Engineer: The target is the bacterial FAD assembly factor SdhE: MTTEAELNRLKWQCRRGMLELDLFLQNFLEGSYNKLPQKDQGLFAELLSNTDQDLYAWLTGQEEPSNEAFKRMVKLIRQQPKTIF

The starting binder is a nanobody: DVQLVESGGGLVQPGGSLRLSCAASGRTISTYVMGWFRQAPGKAREFVVAITPLGFIVDAVSLEGRFTISRDNAKNTVYLQINSLRPEDTAVYYCASSESLPTYAITDPSEYDYWGQGTLVTVSS

Modelled complex:
């Protein structure tokens, strides 16, 4: 289970300073993260260690991660609804 | 530069609906954040709703989902559908655009580069 401290760290890590990258990550954390199995929650946290440039290219569909687990996680994030707040 | 022209304002009864248009010229708006703001007499300009190039929609929680933005890139136009109109919705409605802004700025009118002249919506009381 994700603790409050862990959730706060993730919220901070989802603030990358690029509008649509932030929206992809923050919307997923708010609406989908808590519904993931624990192993996928860990994978999302690990995904956030990648560079903004890589994350942006993956989430917009310009490139795919070479890591198969990241590829699956990116697909989940891209499939979320885009209405926020 | 982008030129924005709002239309569709007018006098409506409470509970009614209205659709505003914002026609853009000069550049295509498909890569722009497009936002709607409003300003009631004597008040500061207030964020209503915005749409990003990838289709993310950010709306003001206080407006309870009564305001819906859409974009038609083929017509270079954005729309604001206003439902369940109330007298407090009376304002000049402005369309605004920015090619780039940080996430925290999407609700901040000072961060938008181009503005229309506005269209007046009056809800009778």
């Amino acid at each position: 289970m994700t603790t409050e401290a862990e959730l706060n760290r993730l919220k901070w890590q989802c603030r990358r300073g690029m509008l649509e990258l932030d929206l992809f990550l923050q919307n997923f954390l708010e609406g989908s993260y808590n519904k993931l199995p624990q192993k996928d929650q860990g994978l999302f946290a690990e995904l956030l260690s990648n560079t903004d440039q890589d994350l942006y290219a993956w989430l917009t569909g310009q490139e795919e991660p070479s890591n198969e687990a990241f590829k699956r996680m990116v697909k989940l994030i891209r499939q979320q609804p885009k209405t926020i707040f | 530069d982008v030129q924005l022209v709002e239309s569709g304002g007018g006098l409506v009864q409470p509970g009614g609906s209205l659709r505003l248009s914002c026609a853009a010229s000069g550049r295509t708006i498909s890569t722009y954040v497009m936002g709607w703001f409003r300003q009631a007499p004597g008040k500061a300009r207030e964020f209503v709703v915005a749409i990003t190039p990838l289709g993310f929609i950010v709306d003001a929680v206080s407006l309870e989902g009564r305001f819906t933005i859409s974009r038609d890139n083929a017509k270079n136009t954005v729309y604001l559908q206003i439902n369940s109109l109330r007298p407090e919705d009376t304002a000049v409605y402005y369309c605004a655009s920015s090619e780039s802004l940080p996430t925290y700025a999407i609700t901040d009118p000072s961060e938008y580069d181009y503005w229309g002249q506005g269209t007046l919506v009056t809800v009778s009381s």

Where is the site?

Analyst: It spans the target's helical residues from Leu19 to Asn27, nearby Gly17, Tyr56 and Thr60, and the tail from Lys82 to Phe85. Numbering is sequential along each chain, without an antibody scheme. All structures and outcomes here are computed predictions, not assay results.

Engineer: What does V58I do in CDR2?

Analyst: It is expected to give a stronger binder, which becomes the working design. Val58 grazes target Ile84 and Phe85, while the longer isoleucine grazes Leu23 and Ile84. Binder Thr103 loses its hydrogen bond to target Asp22. These contacts don't explain the gain.

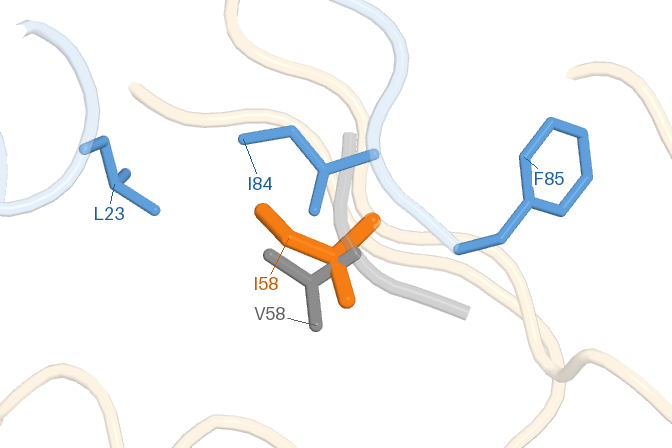
V58I near target Leu23, Ile84 and Phe85, with the old side chain gray, the new one orange and target residues blue. Only one of the repeated predictions is pictured each time, with dashes for its possible hydrogen bonds; a bond that most other predictions lack is treated as absent in the text.

Engineer: And L54N, in the same loop?

Analyst: Expect a much weaker binder. Leu54 rests against target Glu20 and Phe24, and its backbone hydrogen-bonds to Glu20. With asparagine, no reliable binding arrangement emerges, perhaps because the small amide covers that surface poorly.

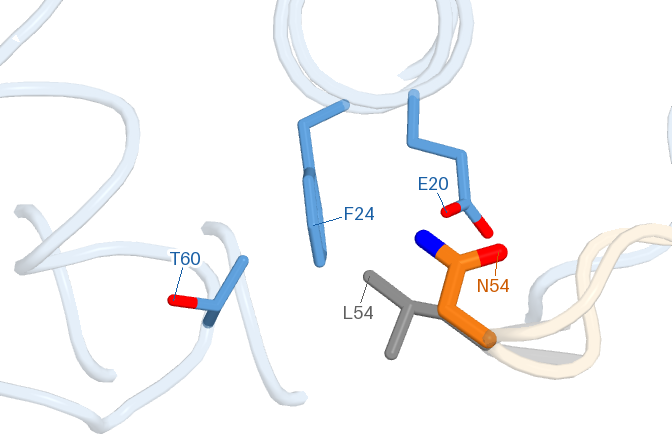
L54N overlaid on the earlier pose, with target Glu20, Phe24 and Thr60.

Engineer: What about T103V in CDR3?

Analyst: This variant is expected to be a stronger binder and is carried forward. Both side chains lie against target Leu19 and Leu23. With threonine's hydrogen bond already gone, trading its hydroxyl for a methyl plausibly suits those leucines, although binder Leu54 loses contact with target Phe24.

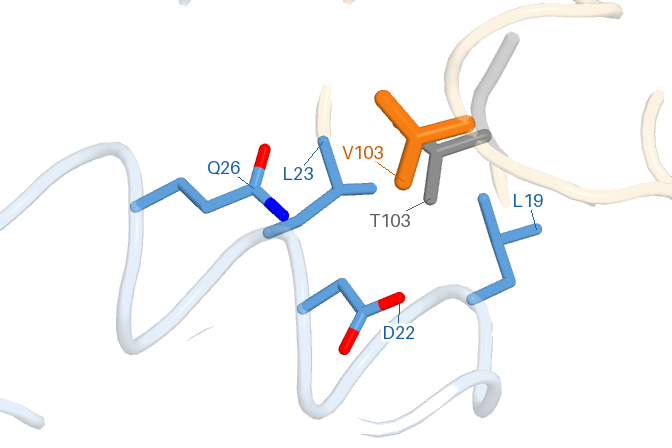
T103V with target Leu19, Asp22, Leu23 and Gln26.

Engineer: How does D59E fare in CDR2?

Analyst: Predicted binding is about unchanged, so Asp59 stays. Both residues share a backbone hydrogen bond with target Ile84 and touch Phe85. The longer glutamate also reaches target Thr83, to no evident benefit.

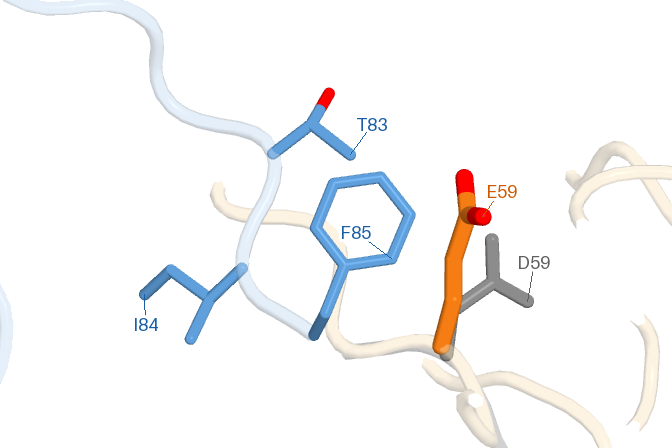
D59E with target Thr83, Ile84 and Phe85.

Engineer: And P53V, also in CDR2?

Analyst: A weaker binder is expected. Pro53 only brushes target Glu20. Valine gains a backbone hydrogen bond to it, but binder Thr52 stops packing against that glutamate. Proline's ring may help shape the loop.

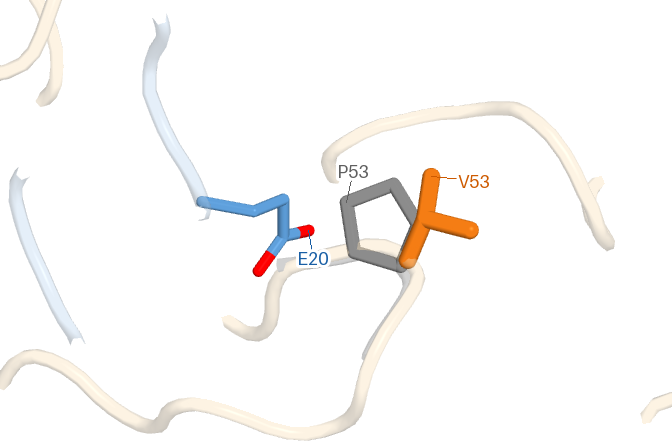
P53V beside target Glu20.

Engineer: What happens with F56M?

Analyst: It is expected to be a far weaker binder. Phe56, in CDR2, nestles among target Leu23, Phe24, Lys82 and Ile84, bridging helix and tail. The methionine variant cannot be placed reliably, suggesting that a flexible hydrophobic chain is no substitute for the broad ring.

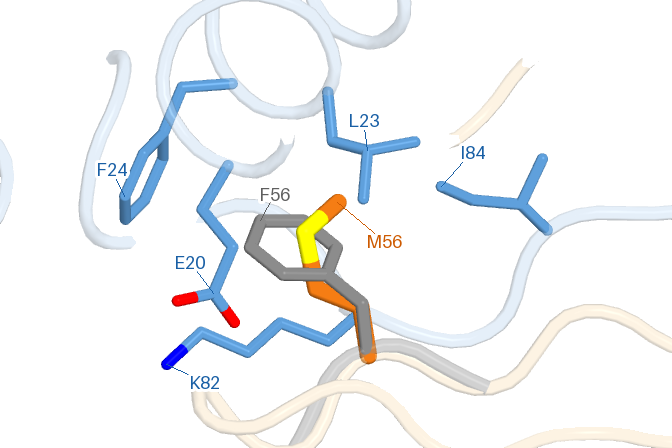
F56M overlaid on the earlier pose, with target Leu23, Phe24, Lys82 and Ile84.

Engineer: What about D59F?

Analyst: The variant is expected to be a stronger binder and becomes the working design. Phenylalanine keeps the backbone bond to target Ile84 and the contact with Phe85, and adds Thr83. Glutamate reaches the same residues, so the gain probably reflects an uncharged, aromatic surface.

Neighbors adjust too. Binder Ile58 takes over from Phe56 against target Ile84, binder Leu54 loses a backbone bond to target Lys82, and binder Ile57 loses contact with target Thr83.

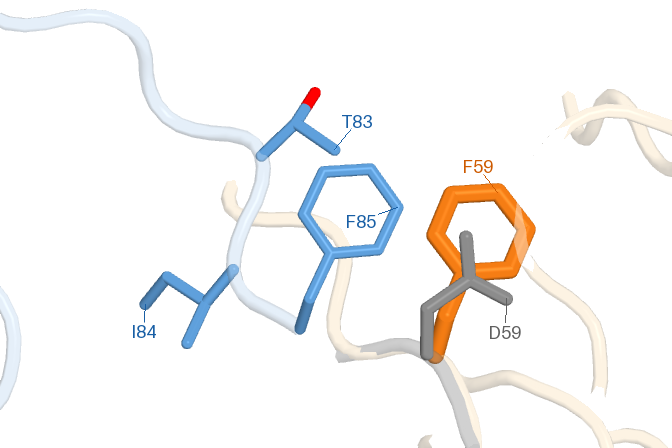
D59F with target Thr83, Ile84 and Phe85.

Engineer: And L54N on this working design?

Analyst: Again, a much weaker binder is expected. Leu54 now lies against target Glu20 and Thr60, keeping its backbone bond to Glu20. Asparagine leaves no dependable model of the complex, despite the intervening swaps.

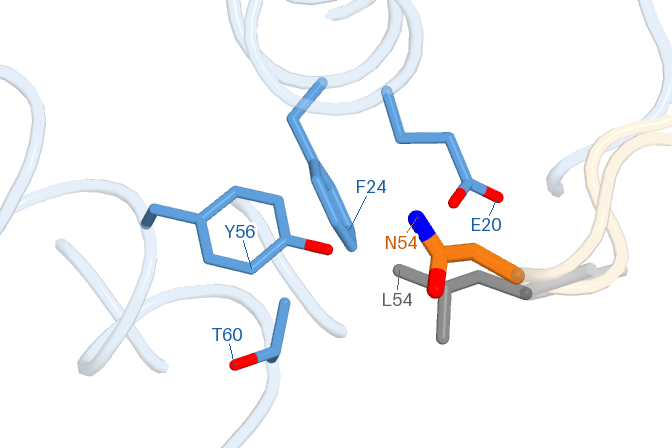
L54N overlaid on the earlier pose, with target Glu20, Phe24, Tyr56 and Thr60.

Engineer: What does P53Y do?

Analyst: It is expected to make a far weaker binder. Where proline skims target Glu20, tyrosine presses against it, bonds to it through the backbone and hydrogen-bonds to target Tyr56. Binder Leu54 regains its bond to target Lys82, while binder Phe56 loses contact with Glu20. The added contacts don't account for the drop.

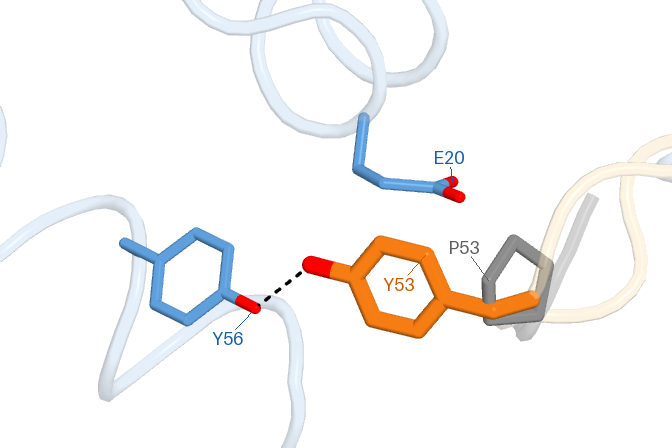
P53Y with target Glu20 and Tyr56.

Engineer: How about L54H together with P102L?

Analyst: Together they are expected to give a stronger binder, and both are kept. His54 preserves leucine's contacts with target Glu20 and Thr60, adding a side-chain hydrogen bond to Glu20 and a backbone one to target Lys82. Its ring offers both packing surface and a hydrogen donor.

In CDR3, Pro102 grazes target Leu19, whereas Leu102 settles against target Gly17. Binder Pro53 gains packing against Glu20 as binder Phe56 loses it. Neither swap can be credited alone.

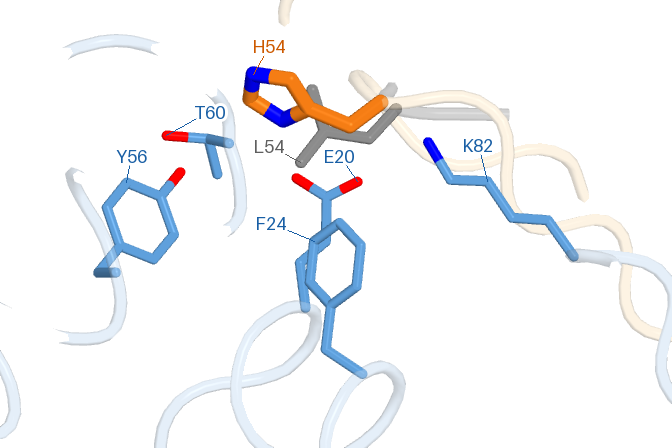
L54H with target Glu20, Phe24, Tyr56, Thr60 and Lys82.

Engineer: And I57V in CDR2?

Analyst: It is expected to bind about as well, so Ile57 remains. Either residue pairs its backbone with those of target Lys82 and Ile84, which may be why losing a methyl matters little.

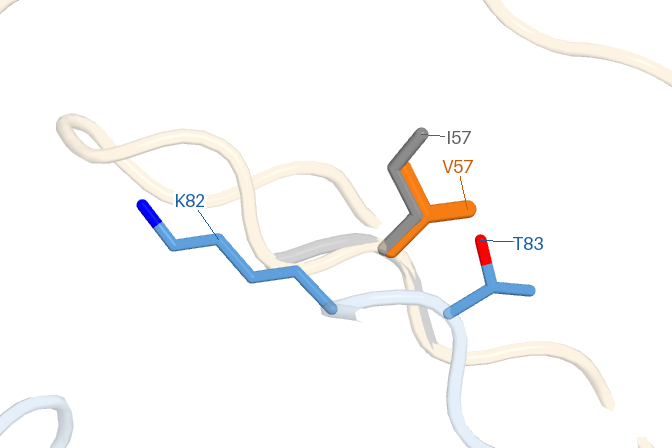
I57V with target Lys82 and Thr83.

Engineer: What about P53A with F56G?

Analyst: That variant is expected to be a much weaker binder. It removes the proline against target Glu20 and the aromatic ring against target Leu23, Phe24 and Lys82, and no trustworthy pose results. Lost packing and a looser loop could both contribute.

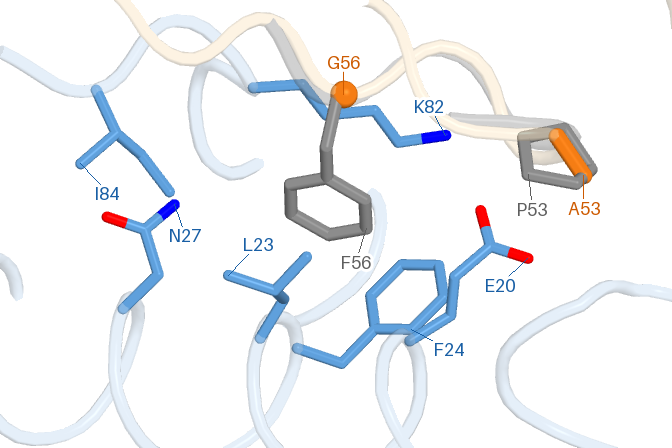
F56G and P53A overlaid on the earlier pose, with target Glu20, Leu23, Phe24 and Lys82.

Engineer: How does P53Y fare with His54 next door?

Analyst: A weaker binder is expected, though the drop is smaller than before. Tyrosine keeps proline's contact with target Glu20 and adds a backbone bond. Binder Phe56 also touches Glu20, but binder Val103 comes away from target Leu19.

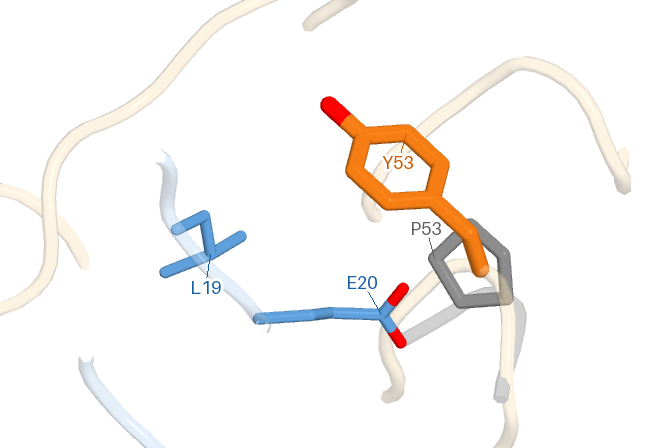
P53Y with target Leu19 and Glu20.

Engineer: And L101P in CDR3?

Analyst: Expect a weaker binder. Proline sits against target Leu19, which Leu101 only brushes, but binder Leu102 leaves target Gly17. A constrained backbone here may displace its neighbor.

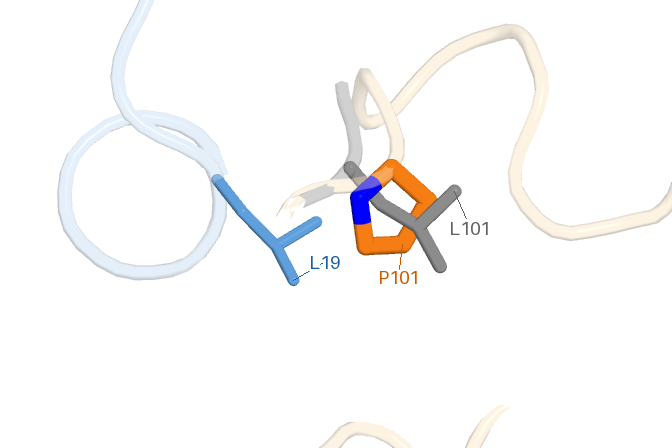
L101P beside target Leu19.

Engineer: What happens with P53R?

Analyst: It is expected to be a far weaker binder. Despite its opposite charge, arginine hardly meets target Glu20, where proline fits closely. Binder His54 gains contact with target Phe24, but binder Leu102 and Val103 lose target Gly17 and Leu23, respectively.

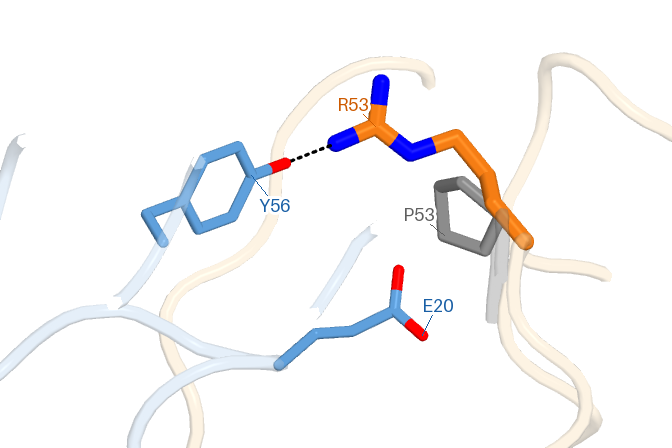
P53R with target Glu20 and Tyr56.

Engineer: What about Y104I in CDR3?

Analyst: The expected binding is much the same, and Tyr104 stays. The tyrosine has no lasting target contact. Isoleucine skims target Gly17 and Leu19, while binder Leu102 and Val103 lose the same contacts as with P53R, so those losses alone seem insufficient to explain a drop.

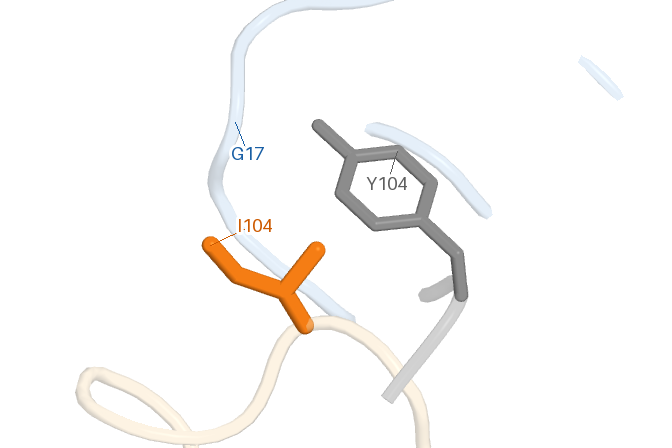
Y104I near target Gly17, with the old binder overlaid on the new pose.

Engineer: And P53N with L101Y?

Analyst: This pair is expected to make a weaker binder. Asn53 trades packing against target Glu20 for a hydrogen bond, and Tyr101 loses the light touch on target Leu19. Binder Leu102 comes off target Gly17, and binder Val103 off target Leu19 and Leu23. Meanwhile, binder Tyr104 reaches target Gly17 and Met18, and binder Ile57 reaches target Thr83. Either swap could be responsible.

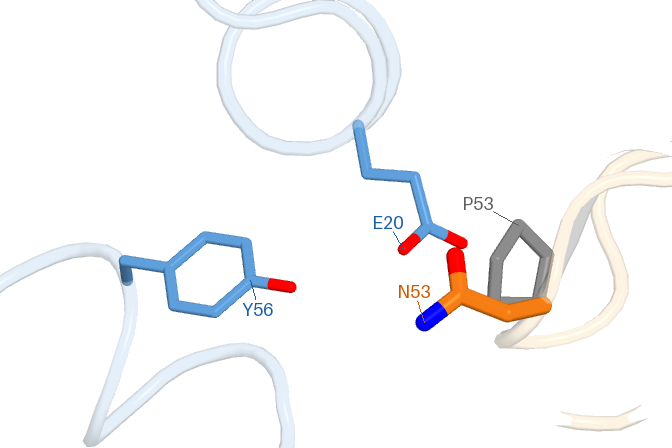
P53N with target Glu20 and Tyr56.

Engineer: What does V33E do in CDR1?

Analyst: The variant is expected to be a weaker binder. Valine just grazes target Leu19, while glutamate lies against it. Bringing a charge to that greasy side chain probably costs favorable interactions with water.

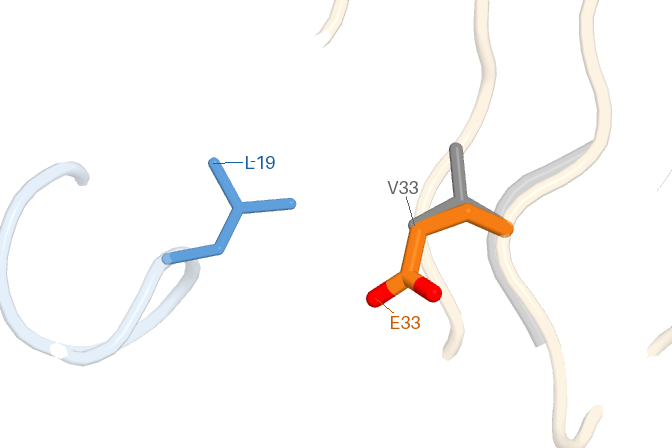
V33E beside target Leu19.

Engineer: And P53D?

Analyst: A much weaker binder is expected. Proline's packing gives way to a negative charge near target Glu20, and binder His54 loses a hydrogen bond to that residue. Repulsion likely adds to the cost of removing proline.

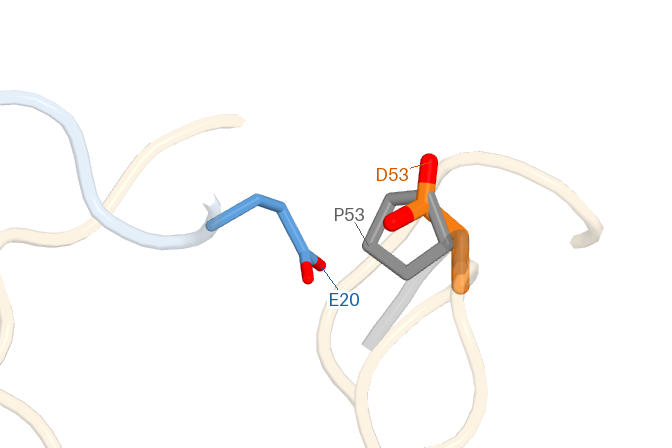
P53D beside target Glu20.

Engineer: Which design comes out best overall?

Analyst: The one carrying L54H, V58I, D59F, P102L and T103V. It is expected to be a far stronger binder than the start, and its interface is modelled with confidence.

Its sequence is: DVQLVESGGGLVQPGGSLRLSCAASGRTISTYVMGWFRQAPGKAREFVVAITPHGFIIFAVSLEGRFTISRDNAKNTVYLQINSLRPEDTAVYYCASSESLLVYAITDPSEYDYWGQGTLVTVSS

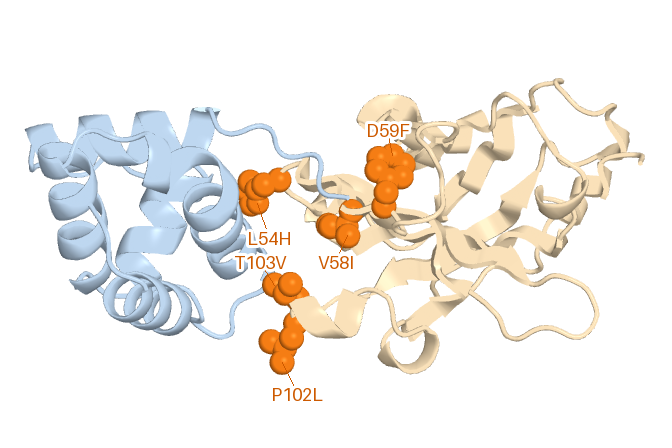
The final complex, with the target pale blue, the binder pale orange and changed side chains as orange spheres.

Engineer: What does this target want from a binder?

Analyst: The predictions favor a CDR2 that surrounds target Glu20 and pairs with the tail. Binder Thr52 and His54 hydrogen-bond to that glutamate, with proline preferred between them. Binder Phe56 supplies an aromatic bridge from helix to tail. Binder positions 57 and 59 provide backbone pairing, with isoleucine or valine at 57, isoleucine at 58 and phenylalanine at 59.

In CDR3, they favor nonpolar Val103 against target Leu19 and Leu23. Binder Leu102 covers target Gly17, though it and His54 are supported only as a pair.

They argue against replacing binder Pro53, even for extra hydrogen bonds, and against losing the ring at 56 or placing asparagine at 54, proline at 101 or glutamate at 33.